# Editing an antibody Fv against ubiquitin-related modifier 1 homolog 1

The target was Brassicaceae ubiquitin-related modifier 1 homolog 1: MQLTLEFGGGLELLCDSEKIHKVNVDLPNGADSDDFTMKHLLSWVRTNLIKERPEMFMKGDTVRPGVLVLVNDCDWELSGQLDTVIEDKDVVVFISTLHGG

The starting Fv, numbered sequentially along its heavy (H:) and light (L:) chains, was: VH: QVQLVQSGAEVKKPGASVKVSCKGSGYNIAEYFTHWVRQAPGQRLEWIGEILHKYGIIYYNQKFKGRVTLTVDISASTAYMELSSLRSEDTAVYYCARGDVDYYLLGQLAVWGQGTLVTVSS VL: DVVMTQSPLSLPVTPGEPASISCRSSQSLDDEDGPTNLNWYLQKPGQSPQLLIYGVSNRFSGVPDRFSGSGSGTDFTLKISRVEAEDVGVYYCMQAQSGTITFGQGTKVEIK

Computed backbone of the complex, before any changes:
Amino acid sequence: MQLTLEFGGGLELLCDSEKIHKVNVDLPNGADSDDFTMKHLLSWVRTNLIKERPEMFMKGDTVRPGVLVLVNDCDWELSGQLDTVIEDKDVVVFISTLHGG
Amino acid sequence: QVQLVQSGAEVKKPGASVKVSCKGSGYNIAEYFTHWVRQAPGQRLEWIGEILHKYGIIYYNQKFKGRVTLTVDISASTAYMELSSLRSEDTAVYYCARGDVDYYLLGQLAVWGQGTLVTVSS
Amino acid sequence: DVVMTQSPLSLPVTPGEPASISCRSSQSLDDEDGPTNLNWYLQKPGQSPQLLIYGVSNRFSGVPDRFSGSGSGTDFTLKISRVEAEDVGVYYCMQAQSGTITFGQGTKVEIK
């Protein structure tokens, strides 16, 4: 699965100061593309891209309050938050803000 | 080098509007929050709001909601704050600021413009 | 909004002596999920504010190590271990934890 992951509001500092990451995410064994959700993507990001201070990005299995999440320019709250299905070539944006998500 | 340069001082009458400009250089102004903060004579700093142009994100301090408009002109690398229905209490130095690309990601205001004095008097 | 209260509001100091500034918030700034967004700024006479401390205790780039920050909950402190003449100005605490930014009243530090 090929994705574009973008980090803004200073979150890029957690992942080598690179704002845009074009990545290839291998689906877990026994999962198909319809089962890959934002929850799975966040776990992958934490493991593969976050180099330091993961608490600045995540609380438990989700983003910390104040991180805005967009999937193809749409706020993830409109598509089911952690249950949002992630598809090939999706553009996912994480933005640190002063206002809770 | 990241710099913010603001427009010059303004004198306004009550009821008028003012538009303060903040030209950013050394970075892409659309990709960072620009904050606006004011300081009335002898008083504390007061946050007005913030804009992140790339994603259309704008937040206003509720005290100013309805009277303030934040915009960015990408081609001019300039952020604007317009304040309408001016009162004498709006006499202040108005600052723009950008958060540094600092480690802790906390809306820190690391780079400031030089300030713009707006005087509202009859 | 979170109200930030500083003390003292005026702090005359002798060069070479320590200084301490208190900042209290009207509600806890503790965050289970990450750091506390409590910052300190210095506004030198005739200048824009400059960032000194972010996240309670982290010195911003280029800030001398005589400046240190501490605290948690509702109580925060900025310390200057040995005040220098260039340290005069107004010090502000700032919180960014509550979804808005609010500043303390400022503490004017001056040489006596």

All structures and binding changes described here were predicted by computation, and none was observed experimentally.

## H:L105M

The H:L105M candidate, edited in CDR-H3, showed a predicted gain in affinity and became the best design so far. The starting Fv could not be placed reliably, so the leucine's contacts were unknown. H:Met105 packed against the target's Leu11 and Met56, suggesting that a flexible, unbranched side chain suited this hydrophobic patch.

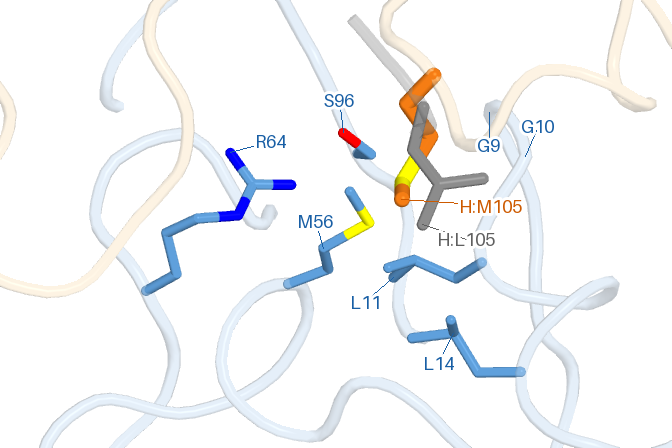
H:L105M, with the old side chain gray, the new one orange, and target residues including Leu11 and Met56 blue. Throughout, dashed lines are the polar contacts of just the one model drawn; the text goes by what most predictions agree on, which may be fewer bonds.

## L:G99A

Following L:G99A in CDR-L3, the complex was predicted to be less stable, so glycine stayed. The L:Gly99 backbone had hydrogen-bonded to the backbone of target Leu98 and to target His99. Alanine gave no dependable pose; perhaps even a methyl group hindered that close approach.

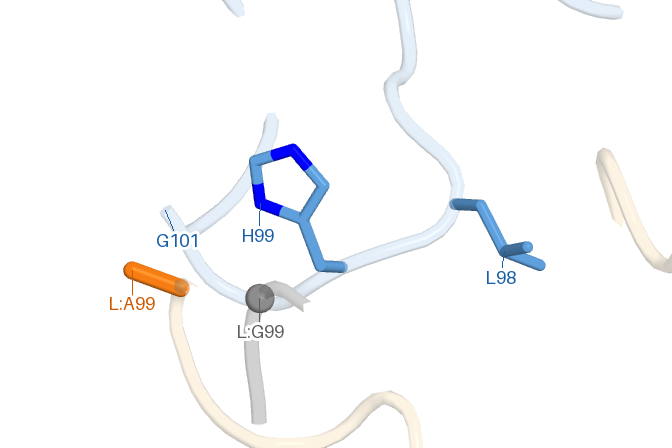
L:G99A beside target Leu98, His99 and Gly101.

## H:E50F

With H:E50F in CDR-H2, the Fv was expected to bind far less avidly than the best design so far, and the edit was dropped. H:Glu50 had lain against target Leu98 and hydrogen-bonded to His99. Phenylalanine's side chain could not supply that bond, a plausible cost, although its placement was uncertain.

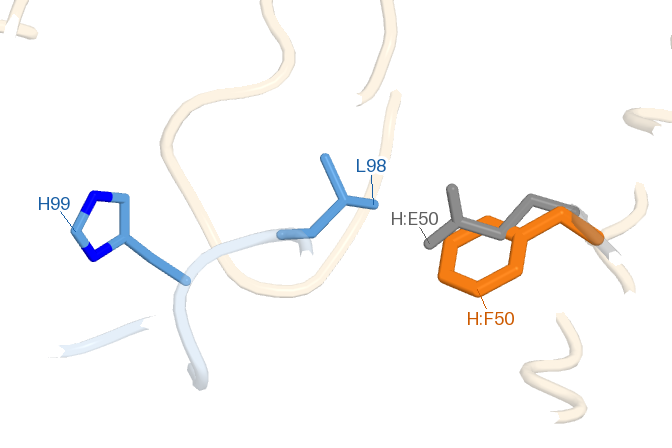
H:E50F with target Leu98 and His99.

## H:Y55R + H:Y104W + L:G34L

When H:Y55R + H:Y104W + L:G34L was introduced, predicted binding declined, and none of these edits was kept. H:Tyr55 in CDR-H2 had hydrogen-bonded to target Glu6 and covered the strand residues Val93 and Ile95. H:Tyr104 in CDR-H3 had rested on target Arg53 and Met56, while L:Gly34 in CDR-L1 had no consistent partner. Arginine may have suited the hydrophobic strand poorly, but no reliable pose emerged and no edit could be singled out.

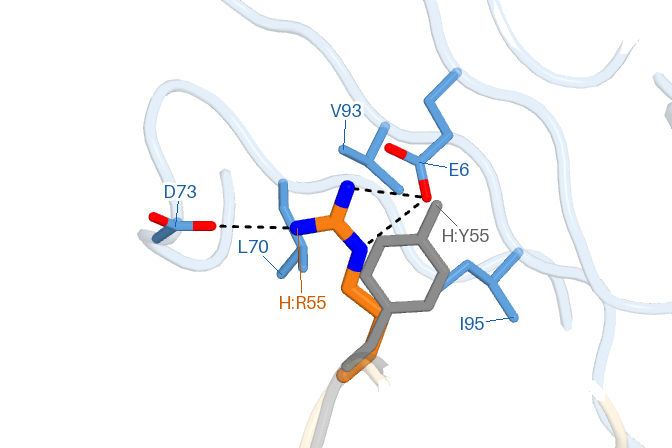
H:Y55R near target Glu6, Leu70, Val93 and Ile95.

## H:E50L

Under H:E50L, the modelled interaction was strongly disfavoured, and glutamate was retained. Leucine might have replaced the packing against target Leu98, but not the hydrogen bond to His99, and the Fv found no convincing position. With aromatic and aliphatic replacements both costly, this CDR-H2 site seemed to need its polar group.

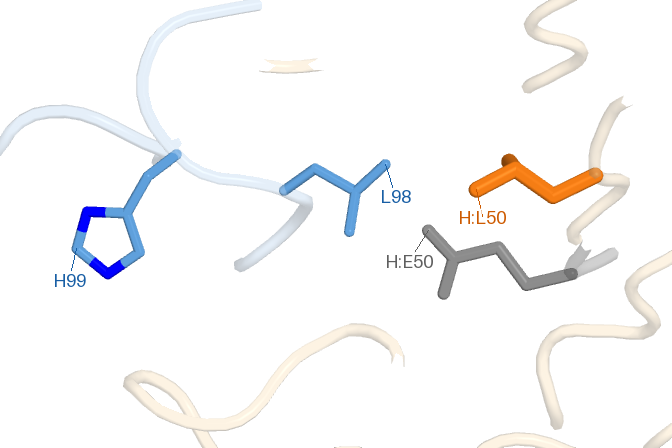
H:E50L with target Leu98 and His99.

## H:M105I + L:E32D + L:A96D

The H:M105I + L:E32D + L:A96D candidate showed a large predicted loss in affinity and was discarded. H:Met105 had engaged target Leu11 and Met56, whereas L:Glu32 in CDR-L1 had only grazed Lys59, and L:Ala96 in CDR-L3 had only grazed Leu98. The new arrangement was unresolved. Branching at H:105 or a charge beside target Leu98 could have hurt, but the effects were inseparable.

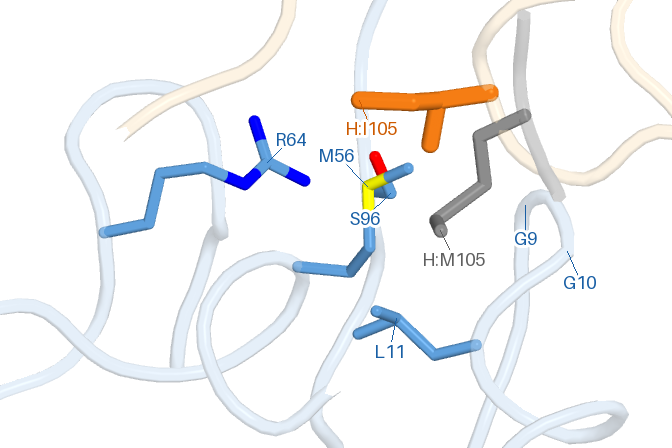
H:M105I among target Gly10, Leu11 and Met56.

## H:F33R + H:Y59D + H:Y104F

Following H:F33R + H:Y59D + H:Y104F, the computed complex was less stable, and the edits were set aside. H:Phe33 in CDR-H1 had contacted target Thr97, H:Tyr59 in CDR-H2 had met His99, and H:Tyr104 had lain against Arg53 and Met56. Exchanging rings for charges may have sacrificed packing, though without a trustworthy pose or separate edits the cause remained open.

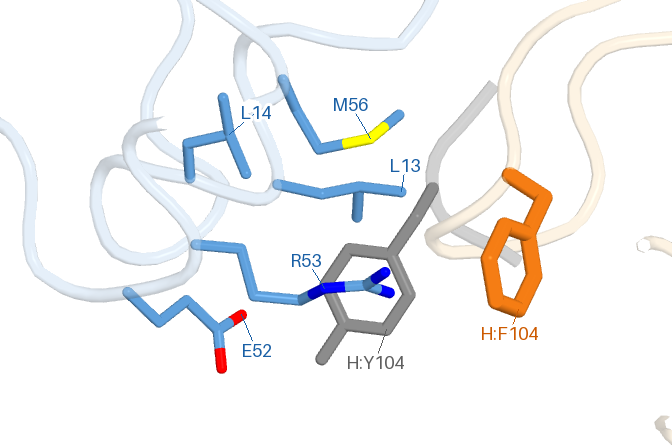
H:Y104F near target Glu52, Arg53 and Met56.

## L:G99W

The Fv carrying L:G99W was expected to bind far less avidly than the best design so far, so glycine again remained. This candidate could not be positioned with confidence. I suspect the bulky indole kept CDR-L3 from making its backbone hydrogen bonds to target Leu98 and His99.

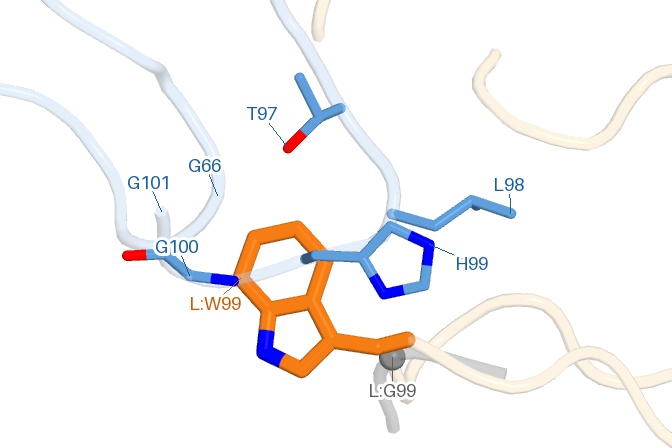
L:G99W laid onto the earlier design's pose, with target Thr97, Leu98 and His99.

## H:G107L

When H:G107L was introduced into CDR-H3, predicted binding improved, and this candidate became the best design so far. Glycine had made no persistent contact, whereas H:Leu107 reached target Leu98. Packing was lost between H:Glu31 and target Lys19 and between L:Ile101 and target Leu98, but the new hydrophobic contact apparently outweighed that.

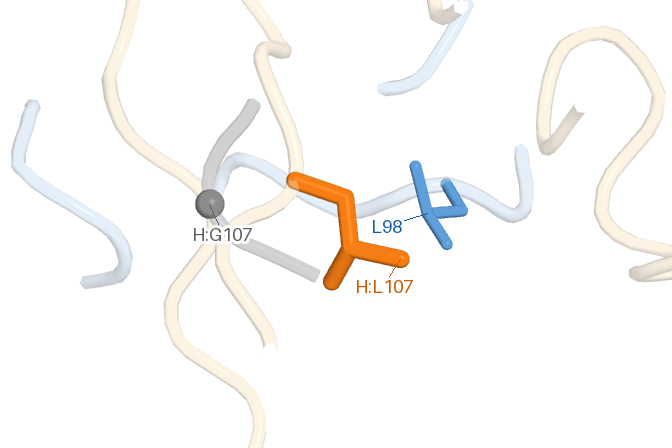
H:G107L beside target Leu98, with the preceding binder laid onto the candidate's pose.

## L:G34I

Under L:G34I, the modelled interaction was essentially unaffected, and the edit was not adopted. In CDR-L1, glycine had just brushed target Arg64, while isoleucine packed against it. H:Met105 also picked up target Gly10 and Leu14. The contacts did not explain why this extra packing brought no clear benefit.

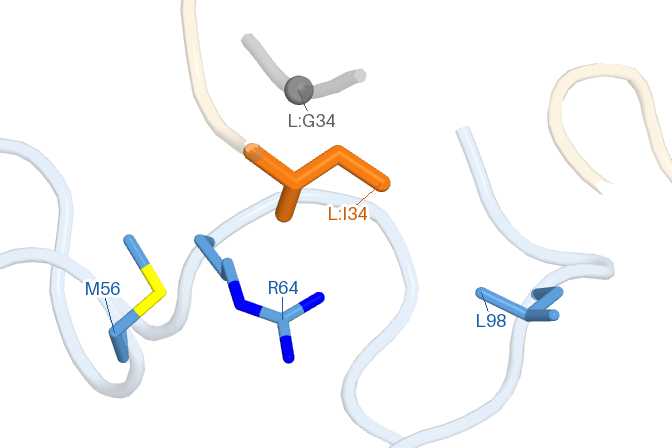
L:G34I with target Met56, Arg64 and Leu98.

## H:Y104N + L:E32D + L:G34I

The H:Y104N + L:E32D + L:G34I candidate gave a predicted gain in affinity and became the best design so far. H:Asn104 preserved the hydrogen bond that tyrosine had by then made to target Arg53, but gave up packing on Met56. The shorter L:Asp32 lost glutamate's salt bridge to target Lys59, and L:Ile34 again leaned on Arg64.

Elsewhere, H:Val101 gained target Gly10 and H:Met105 gained Gly10 and Leu14, while H:Glu50 stopped packing against His99. Since L:G34I alone had been about neutral, the gain probably required one or both other edits. A smaller residue at H:104 may have let CDR-H3 settle better, but that edit was never isolated.

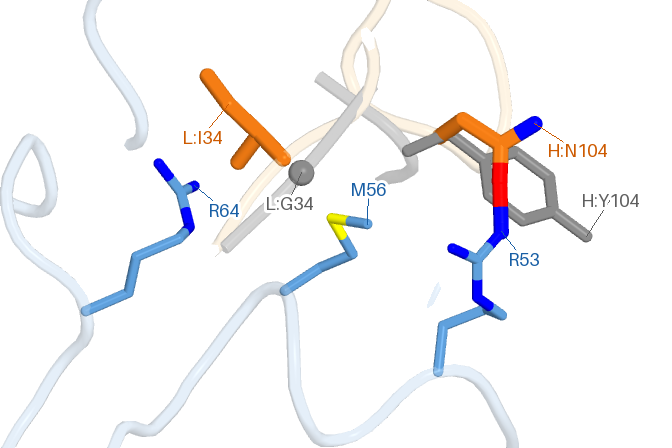
H:Y104N + L:G34I with target Arg53, Met56 and Arg64, the preceding binder laid onto the candidate's pose.

## H:I57M + H:Y59Q + L:D33W

Following H:I57M + H:Y59Q + L:D33W, the complex was predicted to be less stable, and the edits were dropped. In CDR-H2, H:Met57 retained isoleucine's contacts with target Leu68 and Ile95 and added Thr97, but H:Gln59 lost tyrosine's hold on Thr97 and His99. In CDR-L1, L:Trp33 still touched target Lys59 and Arg64 and added Pro65, but forfeited aspartate's salt bridge to Lys59.

L:Ala96 also left target Leu98, and L:Gly99 exchanged its earlier hydrogen bonds for one to the His99 backbone. The added packing seemingly could not offset these combined disturbances.

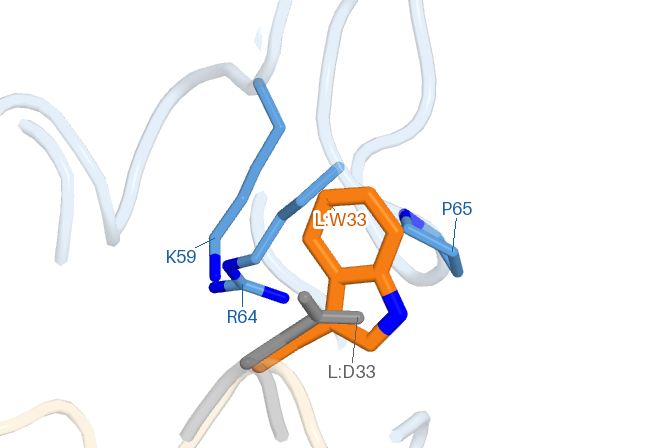
L:D33W with target Lys59, Arg64 and Pro65.

## H:M105K

With H:M105K, the Fv was expected to bind far less avidly than the best design so far, so methionine stayed. It had nestled among target Gly10, Leu11, Leu14 and Met56. Lysine instead hydrogen-bonded to the Pro65 backbone, bringing its positive charge near Arg64. Neighbouring contacts shifted too, but the vacated hydrophobic patch and charge repulsion were the likeliest causes.

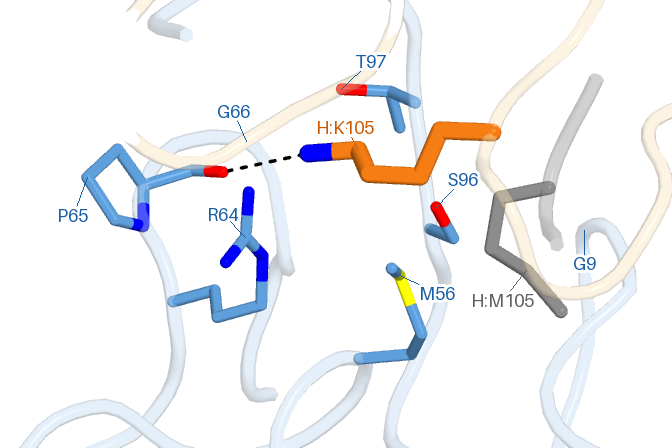
H:M105K near target Met56, Arg64 and Pro65.

## H:V101I

When H:V101I was introduced into CDR-H3, predicted binding declined, and valine was kept. Isoleucine extended valine's contact with target Gly10 to Gly9, and H:Tyr103 gained a hydrogen bond to Glu52. However, L:Ala96 and L:Ile101 both lost target Leu98. Extra bulk against the target's glycine loop may have nudged the light chain away.

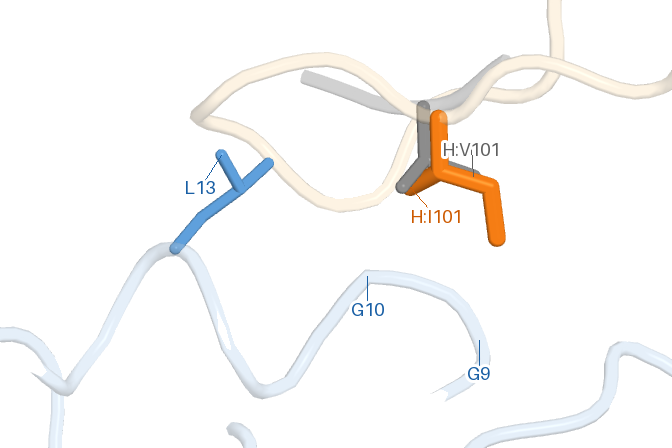
H:V101I beside target Gly9, Gly10 and Leu13.

## L:G99Y

Under L:G99Y, the modelled interaction was disfavoured, and the edit was not retained. The CDR-L3 backbone still hydrogen-bonded to target His99, but its backbone bond to Leu98 disappeared, as did the packing of L:Ala96 there. Together with the alanine and tryptophan results, this suggested that the loop depended on glycine's small size or backbone freedom.

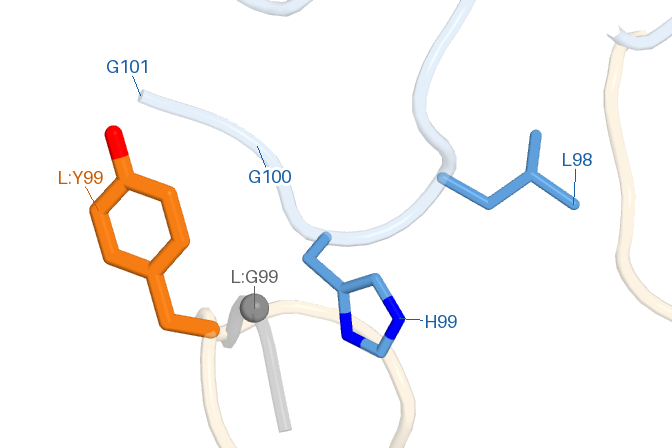
L:G99Y with target Leu98, His99, Gly100 and Gly101.

## H:Y104N + H:L105M + H:G107L + L:E32D + L:G34I

These edits made up the best design overall, predicted to bind far better than the start, with moderate confidence in its interface.

Its sequence was: VH: QVQLVQSGAEVKKPGASVKVSCKGSGYNIAEYFTHWVRQAPGQRLEWIGEILHKYGIIYYNQKFKGRVTLTVDISASTAYMELSSLRSEDTAVYYCARGDVDYNMLLQLAVWGQGTLVTVSS VL: DVVMTQSPLSLPVTPGEPASISCRSSQSLDDDDIPTNLNWYLQKPGQSPQLLIYGVSNRFSGVPDRFSGSGSGTDFTLKISRVEAEDVGVYYCMQAQSGTITFGQGTKVEIK

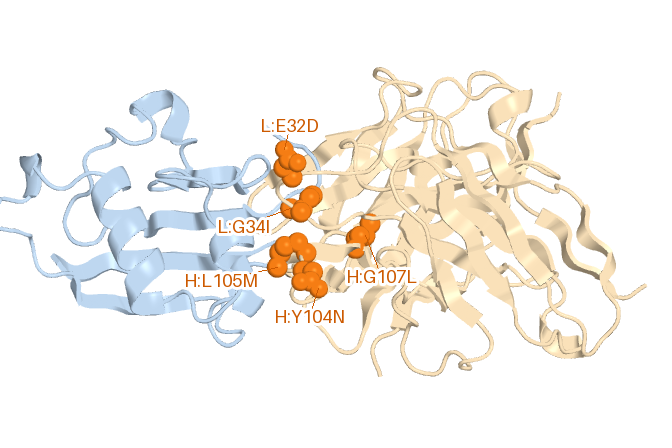
The whole final complex, with the target pale blue, the binder pale orange and side chains differing from the start as orange spheres.

## What this target wanted from a binder

The predictions favoured a flexible hydrophobic residue, methionine, at H:105 against target Gly10, Leu11, Leu14 and Met56. Around it sat compact H:Val101 on target Gly10, aromatic H:Tyr103 on Leu13 and Glu52, and polar H:Asn104 at Arg53.

At the target's Thr97 to His99 tail, they favoured glycine at L:99 and hydrogen-bonding glutamate at H:50, with packing from H:Tyr59, L:Ala96 and L:Ile101. Leucine at H:107 helped when introduced, although its contact with target Leu98 was not evident in the final model.

H:Tyr55 and H:Ile57 covered the target's hydrophobic strands, while salt bridges joined H:Glu31, H:Lys54 and L:Asp33 to target Lys19, Glu6 and Lys59, respectively. None of these positions was edited alone, so their requirements were less certain.

The predictions argued against hydrophobic replacements at H:50, positive charge at H:105, and added bulk at L:99 or H:101. Extra local packing did not pay when it came with a loosening of CDR-L3 from the target's tail.